Substitution notes: a helical minibinder against a Bacteroidota FMN-binding split barrel protein

An arginine on the target's C-terminal helix is the most distinctive residue of this site. It carries a positive charge in the middle of a mostly nonpolar surface, so a binder has to cover grease and accommodate charge in the same small area. The target is the general stress protein FMN-binding split barrel domain-containing protein from Bacteroidota, and the sequence used here may be one domain of it. The binder is a 76-residue minibinder made of helices.

Target sequence: MFKNVFMKNVIQDKQATISILKALMTDIKNGILCTSTGKNDFPNVQTVHTKEMDRNGNLFFIFSSEIRPYQNLQTNEEIRLIYTIPHKSEFLLVTGTAETSNNISSIEKYWSVYNAKDFAKGKRDPTIRVLKIAVEYSKVFKSASTGMVDYLKLLGRIIANTHE

Starting design: SEEIKRLKKELDQTLLAIGAFFIPFLVRIADERGLDIEIEKNVKKILKEFKETKTYKTLKKRQDELEKKLKEAESQ

Here is the predicted structure of the unmutated complex.
């Protein structure tokens, strides 16, 4: 039933997390962002594209002020990010703290053609926000599958269908 | 139809959320209690606790509502 959930857990402090993320960012930029409000109301997951990680372990993204993750972050800044670890059946579960900004210089720095589909008015769309996540720690989570989205959907179906 | 496609997409997102929220919960609880998550009995116990959370109850309610709407839309 849950054999593929079995993992060897090792807590990675901030410095170790930054090192792992630096290695990941050469291959894997997409992650799953998990947000909710302060009492875990309105849980949301969002596929996000990582623009950059700076030397201090801050991750940068662009998203819309009109989507649930932005709304959740207004009352609860704690987030989880899930990345695949390339060439392994492993995932990185990152814990961090989020800030959002509509600073024009930051938007121009991180804007790319990748974002054009999400913003009808282009890079001057007033709904654009830069998401900054300060990484705190992580855990490596082993799984039998490397298809993260499909695996998590299947797990969700199994959980929902499991009776006490 | 377009309504059915929209409902299926929302259902997929809800299922993804259930899985994506369970994993951090499992890892956190197992770490706090020193439980080995390679042992299936430990995972099942933590899963029961996850199902008592407001996070899971919210997502499960949404899943049930979407499945009802989808069944109704597909019977037309």
């Amino acid at each position: 039933m849950f054999k593929n959930v079995f993992m060897k857990n090792v807590i990675q402090d901030k410095q170790a997390t930054i090192s792992i993320l630096k290695a990941l960012m050469t291959d894997i930029k997409n992650g799953i962002l998990c947000t909710s409000t302060g009492k875990n109301d309105f849980p949301n997951v969002q596929t996000v594209h990582t623009k950059e990680m700076d030397r201090n372990g801050n991750l940068f993204f662009i998203f819309s002020s009109e989507i649930r993750p932005y709304q959740n972050l207004q009352t609860n800044e704690e987030i989880r990010l899930i990345y695949t670890i390339p060439h392994k059946s492993e995932f990185l579960l990152v814990t961090g703290t989020a800030e959002t900004s509509n600073n024009i210089s930051s938007i121009e720095k991180y804007w790319s053609v990748y974002n054009a589909k999400d913003f009808a008015k282009g890079k001057r769309d007033p709904t654009i926000r830069v998401l900054k996540i300060a990484v705190e720690y992580s855990k490596v989570f082993k799984s039998a599958s490397t298809g993260m989205v499909d695996y998590l959907k299947l797990l969700g179906r199994i959980i929902a269908n499991t009776h006490e | 139809s377009e309504e059915i496609k929209r409902l299926k997409k929302e259902l997929d997102q809800t299922l993804l959320a259930i899985g994506a929220f369970f994993i951090p919960f499992l890892v956190r609880i197992a770490d706090e209690r020193g439980l080995d998550i390679e042992i299936e009995k430990n995972v099942k116990k933590i899963l029961k606790e996850f199902k008592e959370t407001k996070t899971y109850k919210t997502l499960k309610k949404r899943q049930d509502e979407l499945e009802k709407k989808l069944k109704e839309a597909e019977s037309q």

The arginine is R157. Around it on the same helix lie V149, L152, K153, L155, G156, I159 and A160. Beside the helix, strands supply C34, V45, R80, I82, L93, K139 and F141, and loops supply F6, N9, I11, D41 and P43. Helix 1 of the binder covered most of this surface in the starting design, with L16, F21, F22, I23, P24 and V27 facing the target. Helix 3 added contacts to P43 and I159, and its E67 formed a salt bridge with R157. Structures and binding effects alike are computed, taken from how a structure prediction model rated each interface, and none was measured. Each variant below was built on the parent sequence, meaning the best design up to that point.

One variant combined E40K + Y56F + L59K. In the parent sequence, E40 on helix 2 made slight contact with the target's M1 and F2, Y56 on helix 3 lay against I159, and L59 on helix 3 lay against P43. Predicted binding was greatly reduced, and the parent sequence was kept. The model did not settle on a reliable placement, so no new contacts could be read. A charged lysine in place of a leucine beside P43 may have contributed, but the three substitutions were not separated.

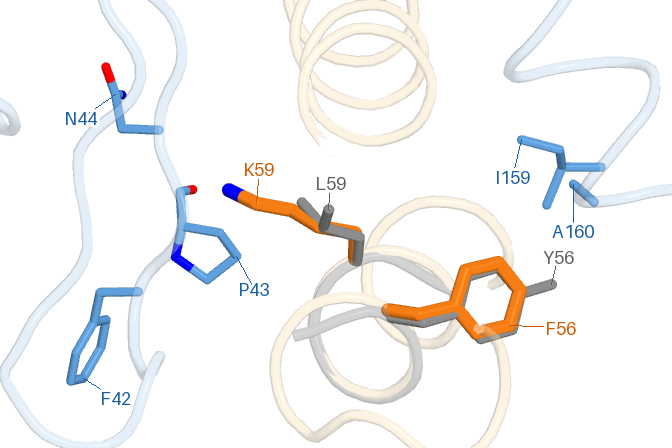
Y56F and L59K on binder helix 3, laid onto the earlier design's pose, with target residues F42, P43, N44, I159 and A160. Throughout, dashed lines are the polar contacts of just the one model drawn; only those that persist from model to model count as bonds in the text.

The F22Y variant changed a helix 1 phenylalanine that lay against L155 and I159 of the target. The substitution was predicted to be deleterious, and the parent sequence stayed as it was. No dependable pose came with it. The likely problem is the added hydroxyl, a polar group facing two purely nonpolar side chains.

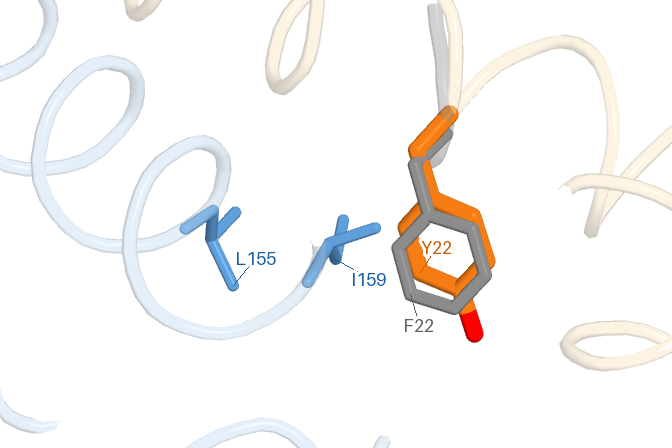
F22Y on binder helix 1, with target residues L155 and I159.

The next variant joined D12I + F21L + K60I. D12 on helix 1 had paired with K153 through a salt bridge, F21 on helix 1 had covered C34, T35, P43, N44 and V45, and K60 on helix 3 had only grazed A160. Predicted binding was weaker, so the parent sequence did not change. The new side chains could not be placed with confidence. D12I removed a charge that complemented K153, and F21L removed an aromatic ring. Either loss could matter, and the result does not say which did.

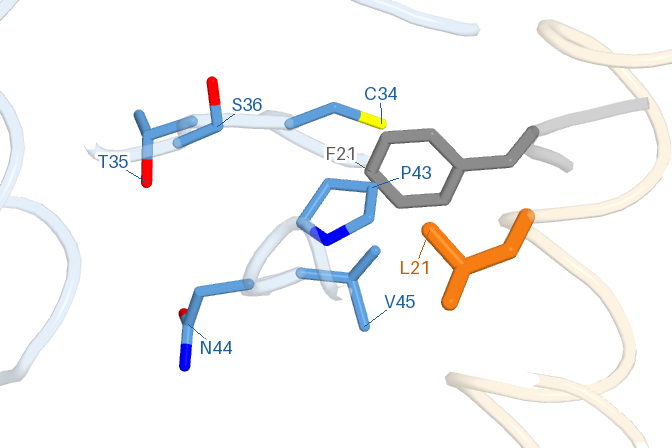
F21L on binder helix 1, with target residues C34, T35, S36, P43, N44 and V45.

L15Y + F50Y + Y56W came together in another variant. L15 on helix 1 had touched R157, F50 on helix 2 had made slight contact with I159, and Y56 on helix 3 had lain against I159. Predicted affinity was higher, and all three substitutions were carried into the parent sequence. Y15 now lay against G156, R157 and A160, Y50 against I159, and W56 against I159 and A160. D12 gained a salt bridge with R157 while E67 lost its own, and the K60 side chain hydrogen-bonded to the backbone of A160. The larger aromatic surface over this helix is a plausible reason, though the credit cannot be divided among the three.

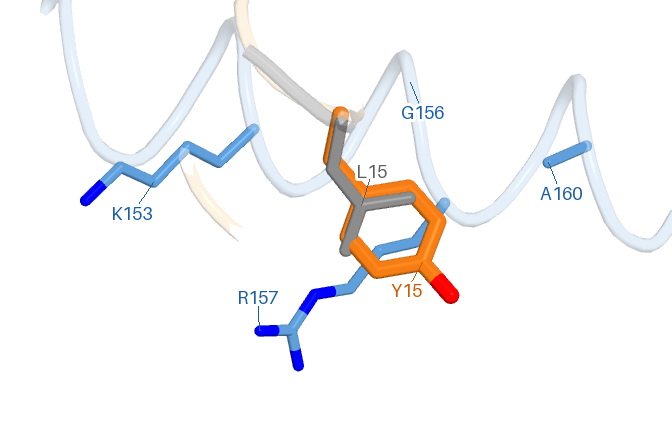
L15Y on binder helix 1, with target residues K153, G156, R157 and A160.

L47M altered a helix 2 leucine that sat against F2 and I159 of the target. The substitution was predicted to be neutral, and the parent sequence was retained. M47 kept I159 and exchanged F2 for T162. Leucine and methionine are both nonpolar and similar in size, which probably explains the small effect.

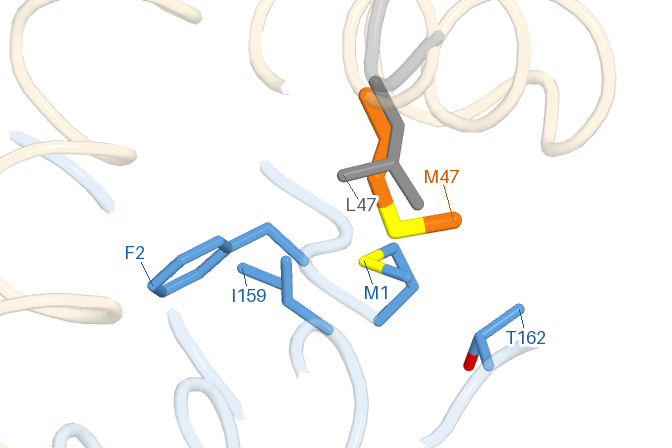
L47M on binder helix 2, with target residues M1, F2, I159 and T162.

Position 22 was changed again, this time as F22W. In the current parent sequence F22 rested on I159. The substitution was computed to be unfavorable and was not adopted. W22 reached both L155 and I159, and K48 gained contact with E164, but I37 and E38 lost M7, and the E40 side chain lost its hydrogen bond to the backbone of M1. Tryptophan is bulkier than phenylalanine and, like tyrosine, brings a polar group, so the nonpolar surface here may have little tolerance for either addition.

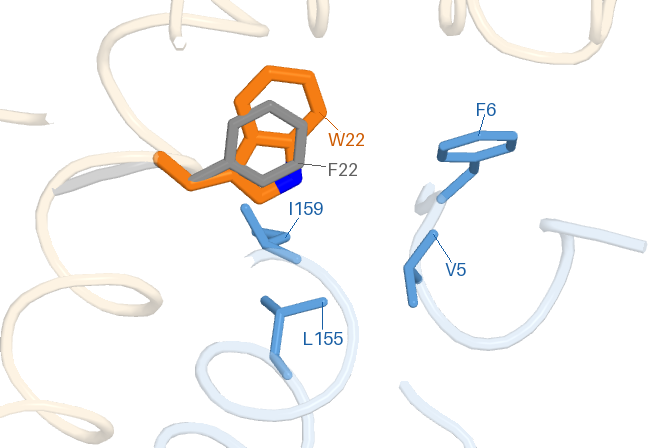
F22W on binder helix 1, with target residues V5, F6, L155 and I159.

F21N replaced the helix 1 phenylalanine that covered C34, T35, P43 and V45. Predicted binding was reduced, and F21 remained in the parent sequence. N21 made only slight contact with P43, N44 and V45. Neighboring contacts were rearranged as well: A17 lost V45 and P24 lost L93, while A20 gained V45 and V27 gained L93. Asparagine is small and polar, so it probably could not replace the nonpolar cover that the ring had given.

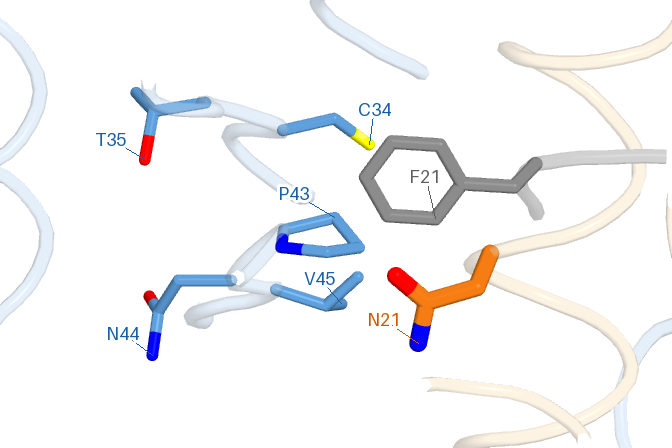
F21N on binder helix 1, with target residues C34, T35, P43, N44 and V45.

I37Y changed a residue in the loop between helices 1 and 2, where I37 touched F6 and M7 of the target. Predicted binding was essentially unchanged, and isoleucine was kept. Y37 left those two residues, lay against N9 and hydrogen-bonded to it. The nonpolar contacts given up and the polar one gained may roughly have offset each other.

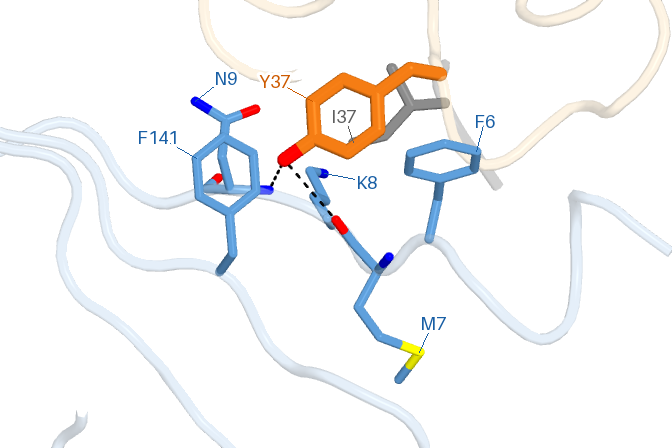
I37Y in the binder loop, with target residues F6, M7, K8, N9 and F141.

Y15E put an acid where the parent sequence had a tyrosine lying against G156, R157 and A160. Predicted affinity was much lower, so Y15 was kept. No trustworthy pose was obtained. A glutamate might have been expected to suit R157 and nearby K153, since opposite charges attract. The prediction suggests that the aromatic surface of tyrosine mattered more here than a possible new charge pair.

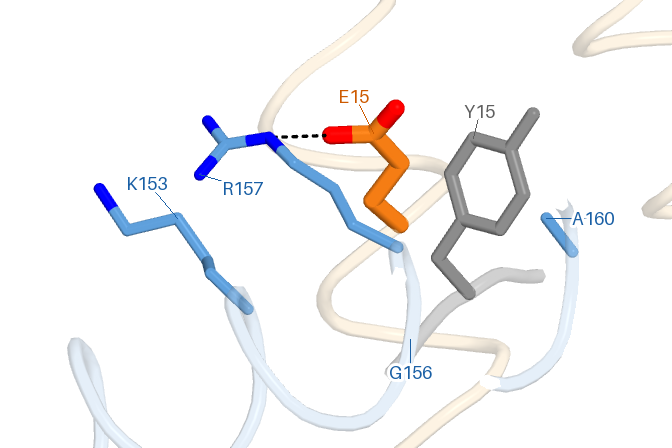
Y15E on binder helix 1, with target residues K153, G156, R157 and A160.

P24L replaced a proline within helix 1 that touched R80 and L93. Predicted binding was stronger, and L24 entered the parent sequence. The leucine lay against C34, R80, I82 and L93, F22 regained L155, and V27 gained L93. The Q13 side chain again hydrogen-bonded to the backbone of V45, while D12 lost its salt bridge with K153 and kept the one with R157. Leucine's longer nonpolar side chain probably filled this strand surface more fully.

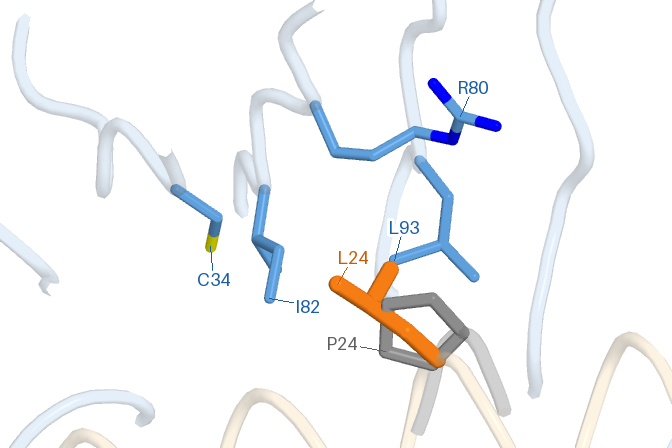
P24L on binder helix 1, with target residues C34, R80, I82 and L93.

Q13I + L16Y + Q63T formed another combined variant. The Q13 side chain had held the backbone of V45 by a hydrogen bond, L16 had covered V45, V149, L152 and K153, and Q63 on helix 3 had lain against A160. The combination was computed to be strongly unfavorable, and none of it was carried forward. The new residues had no reliable placement. Q13I gave up a hydrogen-bonding side chain, and L16Y put a larger, partly polar one among nonpolar residues, but their separate effects are unknown.

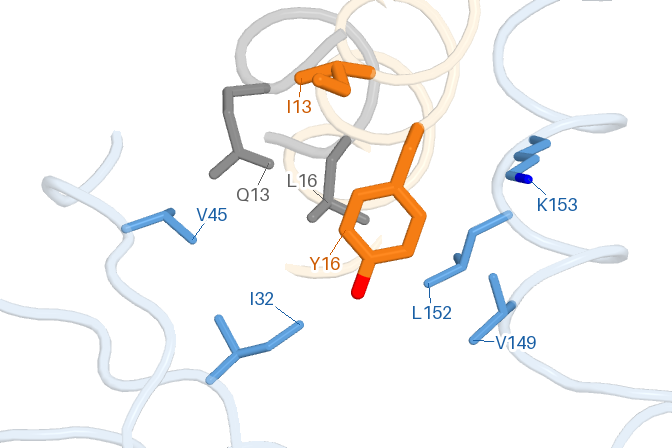
L16Y and Q13I on binder helix 1, with target residues I32, V45, V149, L152 and K153.

A17F + D36G + K51R were likewise made together. A17 on helix 1 had touched V45, D36 in the loop had no steady contact with the target, and the K51 side chain on helix 2 had hydrogen-bonded to the backbone of I159 and T162. The set was predicted to be highly deleterious, and the parent sequence was kept. Again no pose could be trusted. Phenylalanine is far larger than alanine, so crowding at position 17 is one possible cause, but the other two substitutions cannot be cleared.

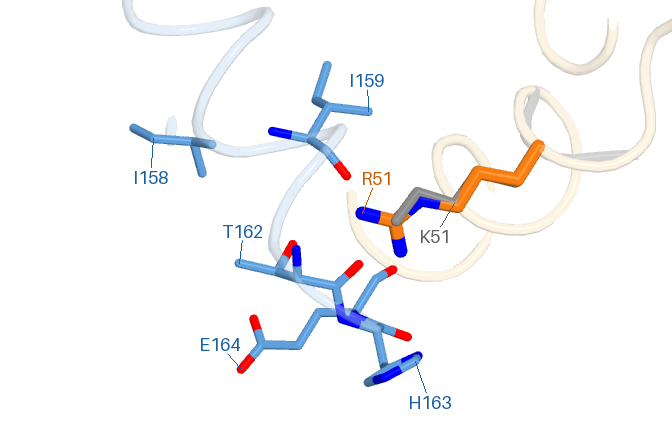
K51R on binder helix 2, laid onto the earlier design's pose, with target residues I158, I159, T162, H163 and E164.

A20K concerned a small helix 1 residue in light contact with C34, V45, I82 and L152. Predicted binding was far weaker, and alanine was retained. The lysine could not be placed confidently. A long, charged side chain is poorly suited to a spot bordered by four largely nonpolar residues, which is the probable reason.

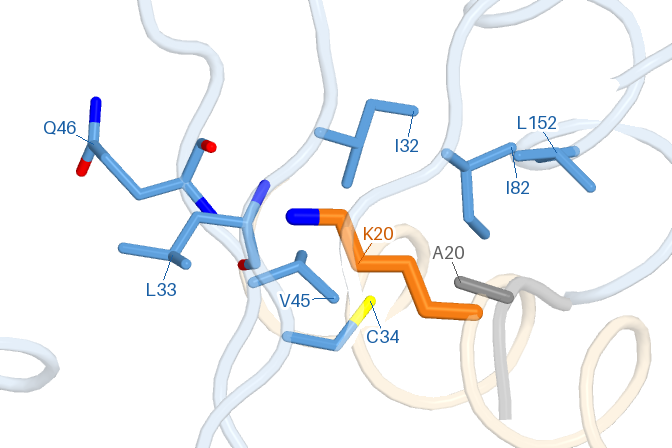
A20K on binder helix 1, laid onto the earlier design's pose, with target residues I32, L33, C34, V45, Q46, I82 and L152.

F22Y was then made in the updated parent sequence, where F22 again lay against L155 and I159. Predicted affinity was much lower, and phenylalanine stayed. Y22 kept both contacts, but L16 lost V149, and F21 exchanged C34 and P43 for D41. D12 gained a salt bridge with K153, and R28 gained contact with N40. Since Y22 touched the same residues as F22, the added hydroxyl in nonpolar surroundings remains the likeliest cause.

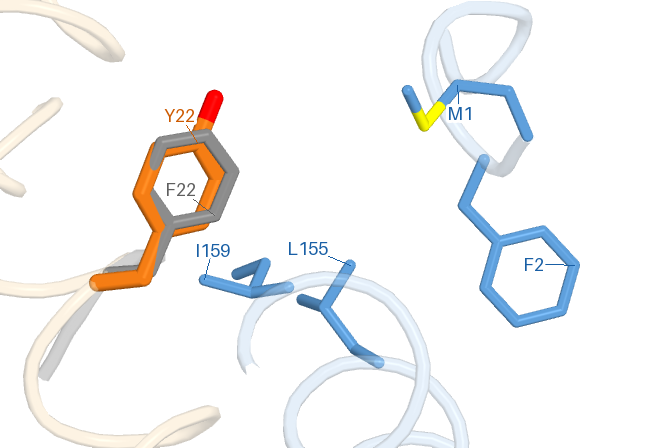
F22Y on binder helix 1, with target residues M1, F2, L155 and I159.

F21L + L24I + Q63S were tried as a set. F21 had covered C34, P43 and V45, L24 had covered C34, R80, I82 and L93, and Q63 had lain against A160. Predicted binding was weaker, and the parent sequence was unchanged. The binder shifted on the target. L21 touched F42, P43 and V45, I24 touched C34, F42 and R80 but no longer I82 or L93, and S63 made only slight contact with A160. T58 and L59 also lost P43. Reduced nonpolar cover is a reasonable reading, with no single substitution to blame.

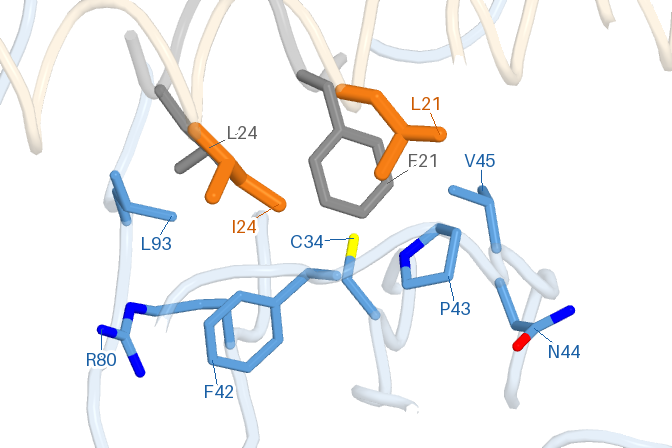
L24I and F21L on binder helix 1, with target residues C34, F42, P43, N44, V45, R80 and L93.

D31H replaced a helix 1 aspartate that formed a salt bridge with K139. The substitution was computed to be strongly favorable, and H31 joined the parent sequence. Its side chain hydrogen-bonded to the backbone of N9 and lay against I11 and K139, while Q13 lost its hydrogen bond to the backbone of V45. Histidine can offer both an aromatic ring and a hydrogen bond, and together these may have outweighed the lost charge pair.

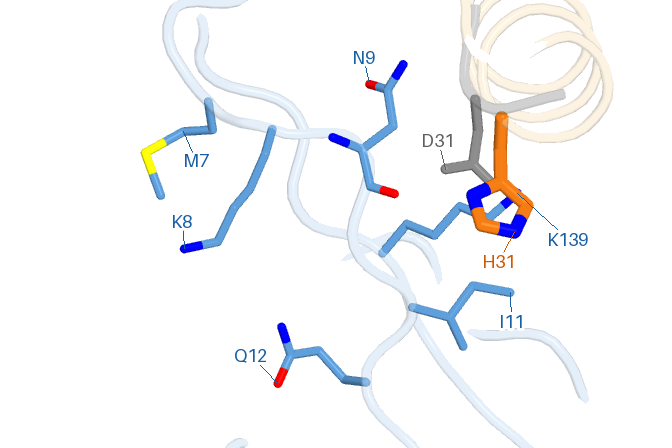
D31H on binder helix 1, with target residues M7, K8, N9, I11, Q12 and K139.

A30V enlarged a helix 1 alanine that made slight contact with N9. The substitution was predicted to be deleterious, and A30 was kept. V30 touched M7, and F22 gained F2. No contact was listed as lost, so the contacts do not explain the result.

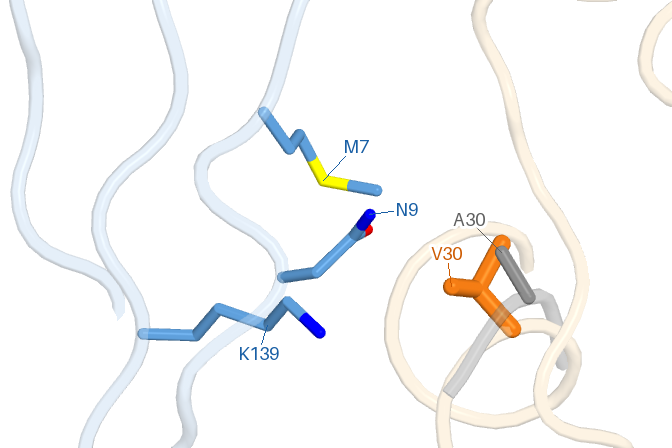
A30V on binder helix 1, with target residues M7, N9 and K139.

The best design overall was therefore the parent sequence with H31, which also carried Y15, L24, Y50 and W56. Its predicted binding was far stronger than that of the starting design, and its modelled interface was confident.

Final design: SEEIKRLKKELDQTYLAIGAFFILFLVRIAHERGLDIEIEKNVKKILKEYKETKTWKTLKKRQDELEKKLKEAESQ

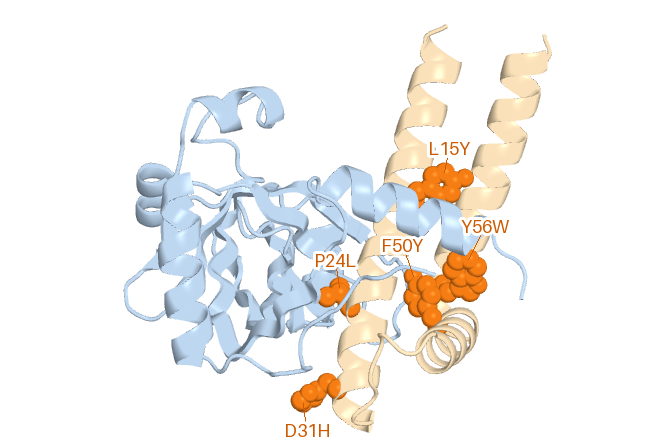
The whole final complex, with the target in pale blue, the binder in pale orange, and the side chains that differ from the start shown as orange spheres.

The predictions favor a binder whose first helix presents a continuous nonpolar face to this target. Position 22 should stay phenylalanine, because tyrosine and tryptophan were both unfavorable against L155 and I159. Position 21 also favors phenylalanine over C34, P43 and V45: asparagine alone reduced predicted binding, and leucine appeared only in unfavorable combinations. Leucine suited position 24 better than proline, over C34, R80, I82 and L93, while isoleucine there remains untested on its own. Position 20 should not carry a lysine, and a small residue is the safer choice at position 30.

Near R157, the predictions favor a tyrosine at position 15 over a glutamate, so a positive charge on the target does not automatically call for an acid opposite it. Y15, Y50 and W56 arrived together, and their individual shares are unknown. At position 31, near N9, I11 and K139, histidine was strongly preferred to aspartate. Positions 37 and 47 tolerated the single changes tried. In the final model, K51 and K60 hydrogen-bonded through their side chains to the target backbone near the end of its helix, and K54 formed a salt bridge with D41. These are sensible contacts to preserve, although no variant tested them alone. What to avoid, above all, is placing polar or charged groups against the nonpolar patches that helix 1 covers.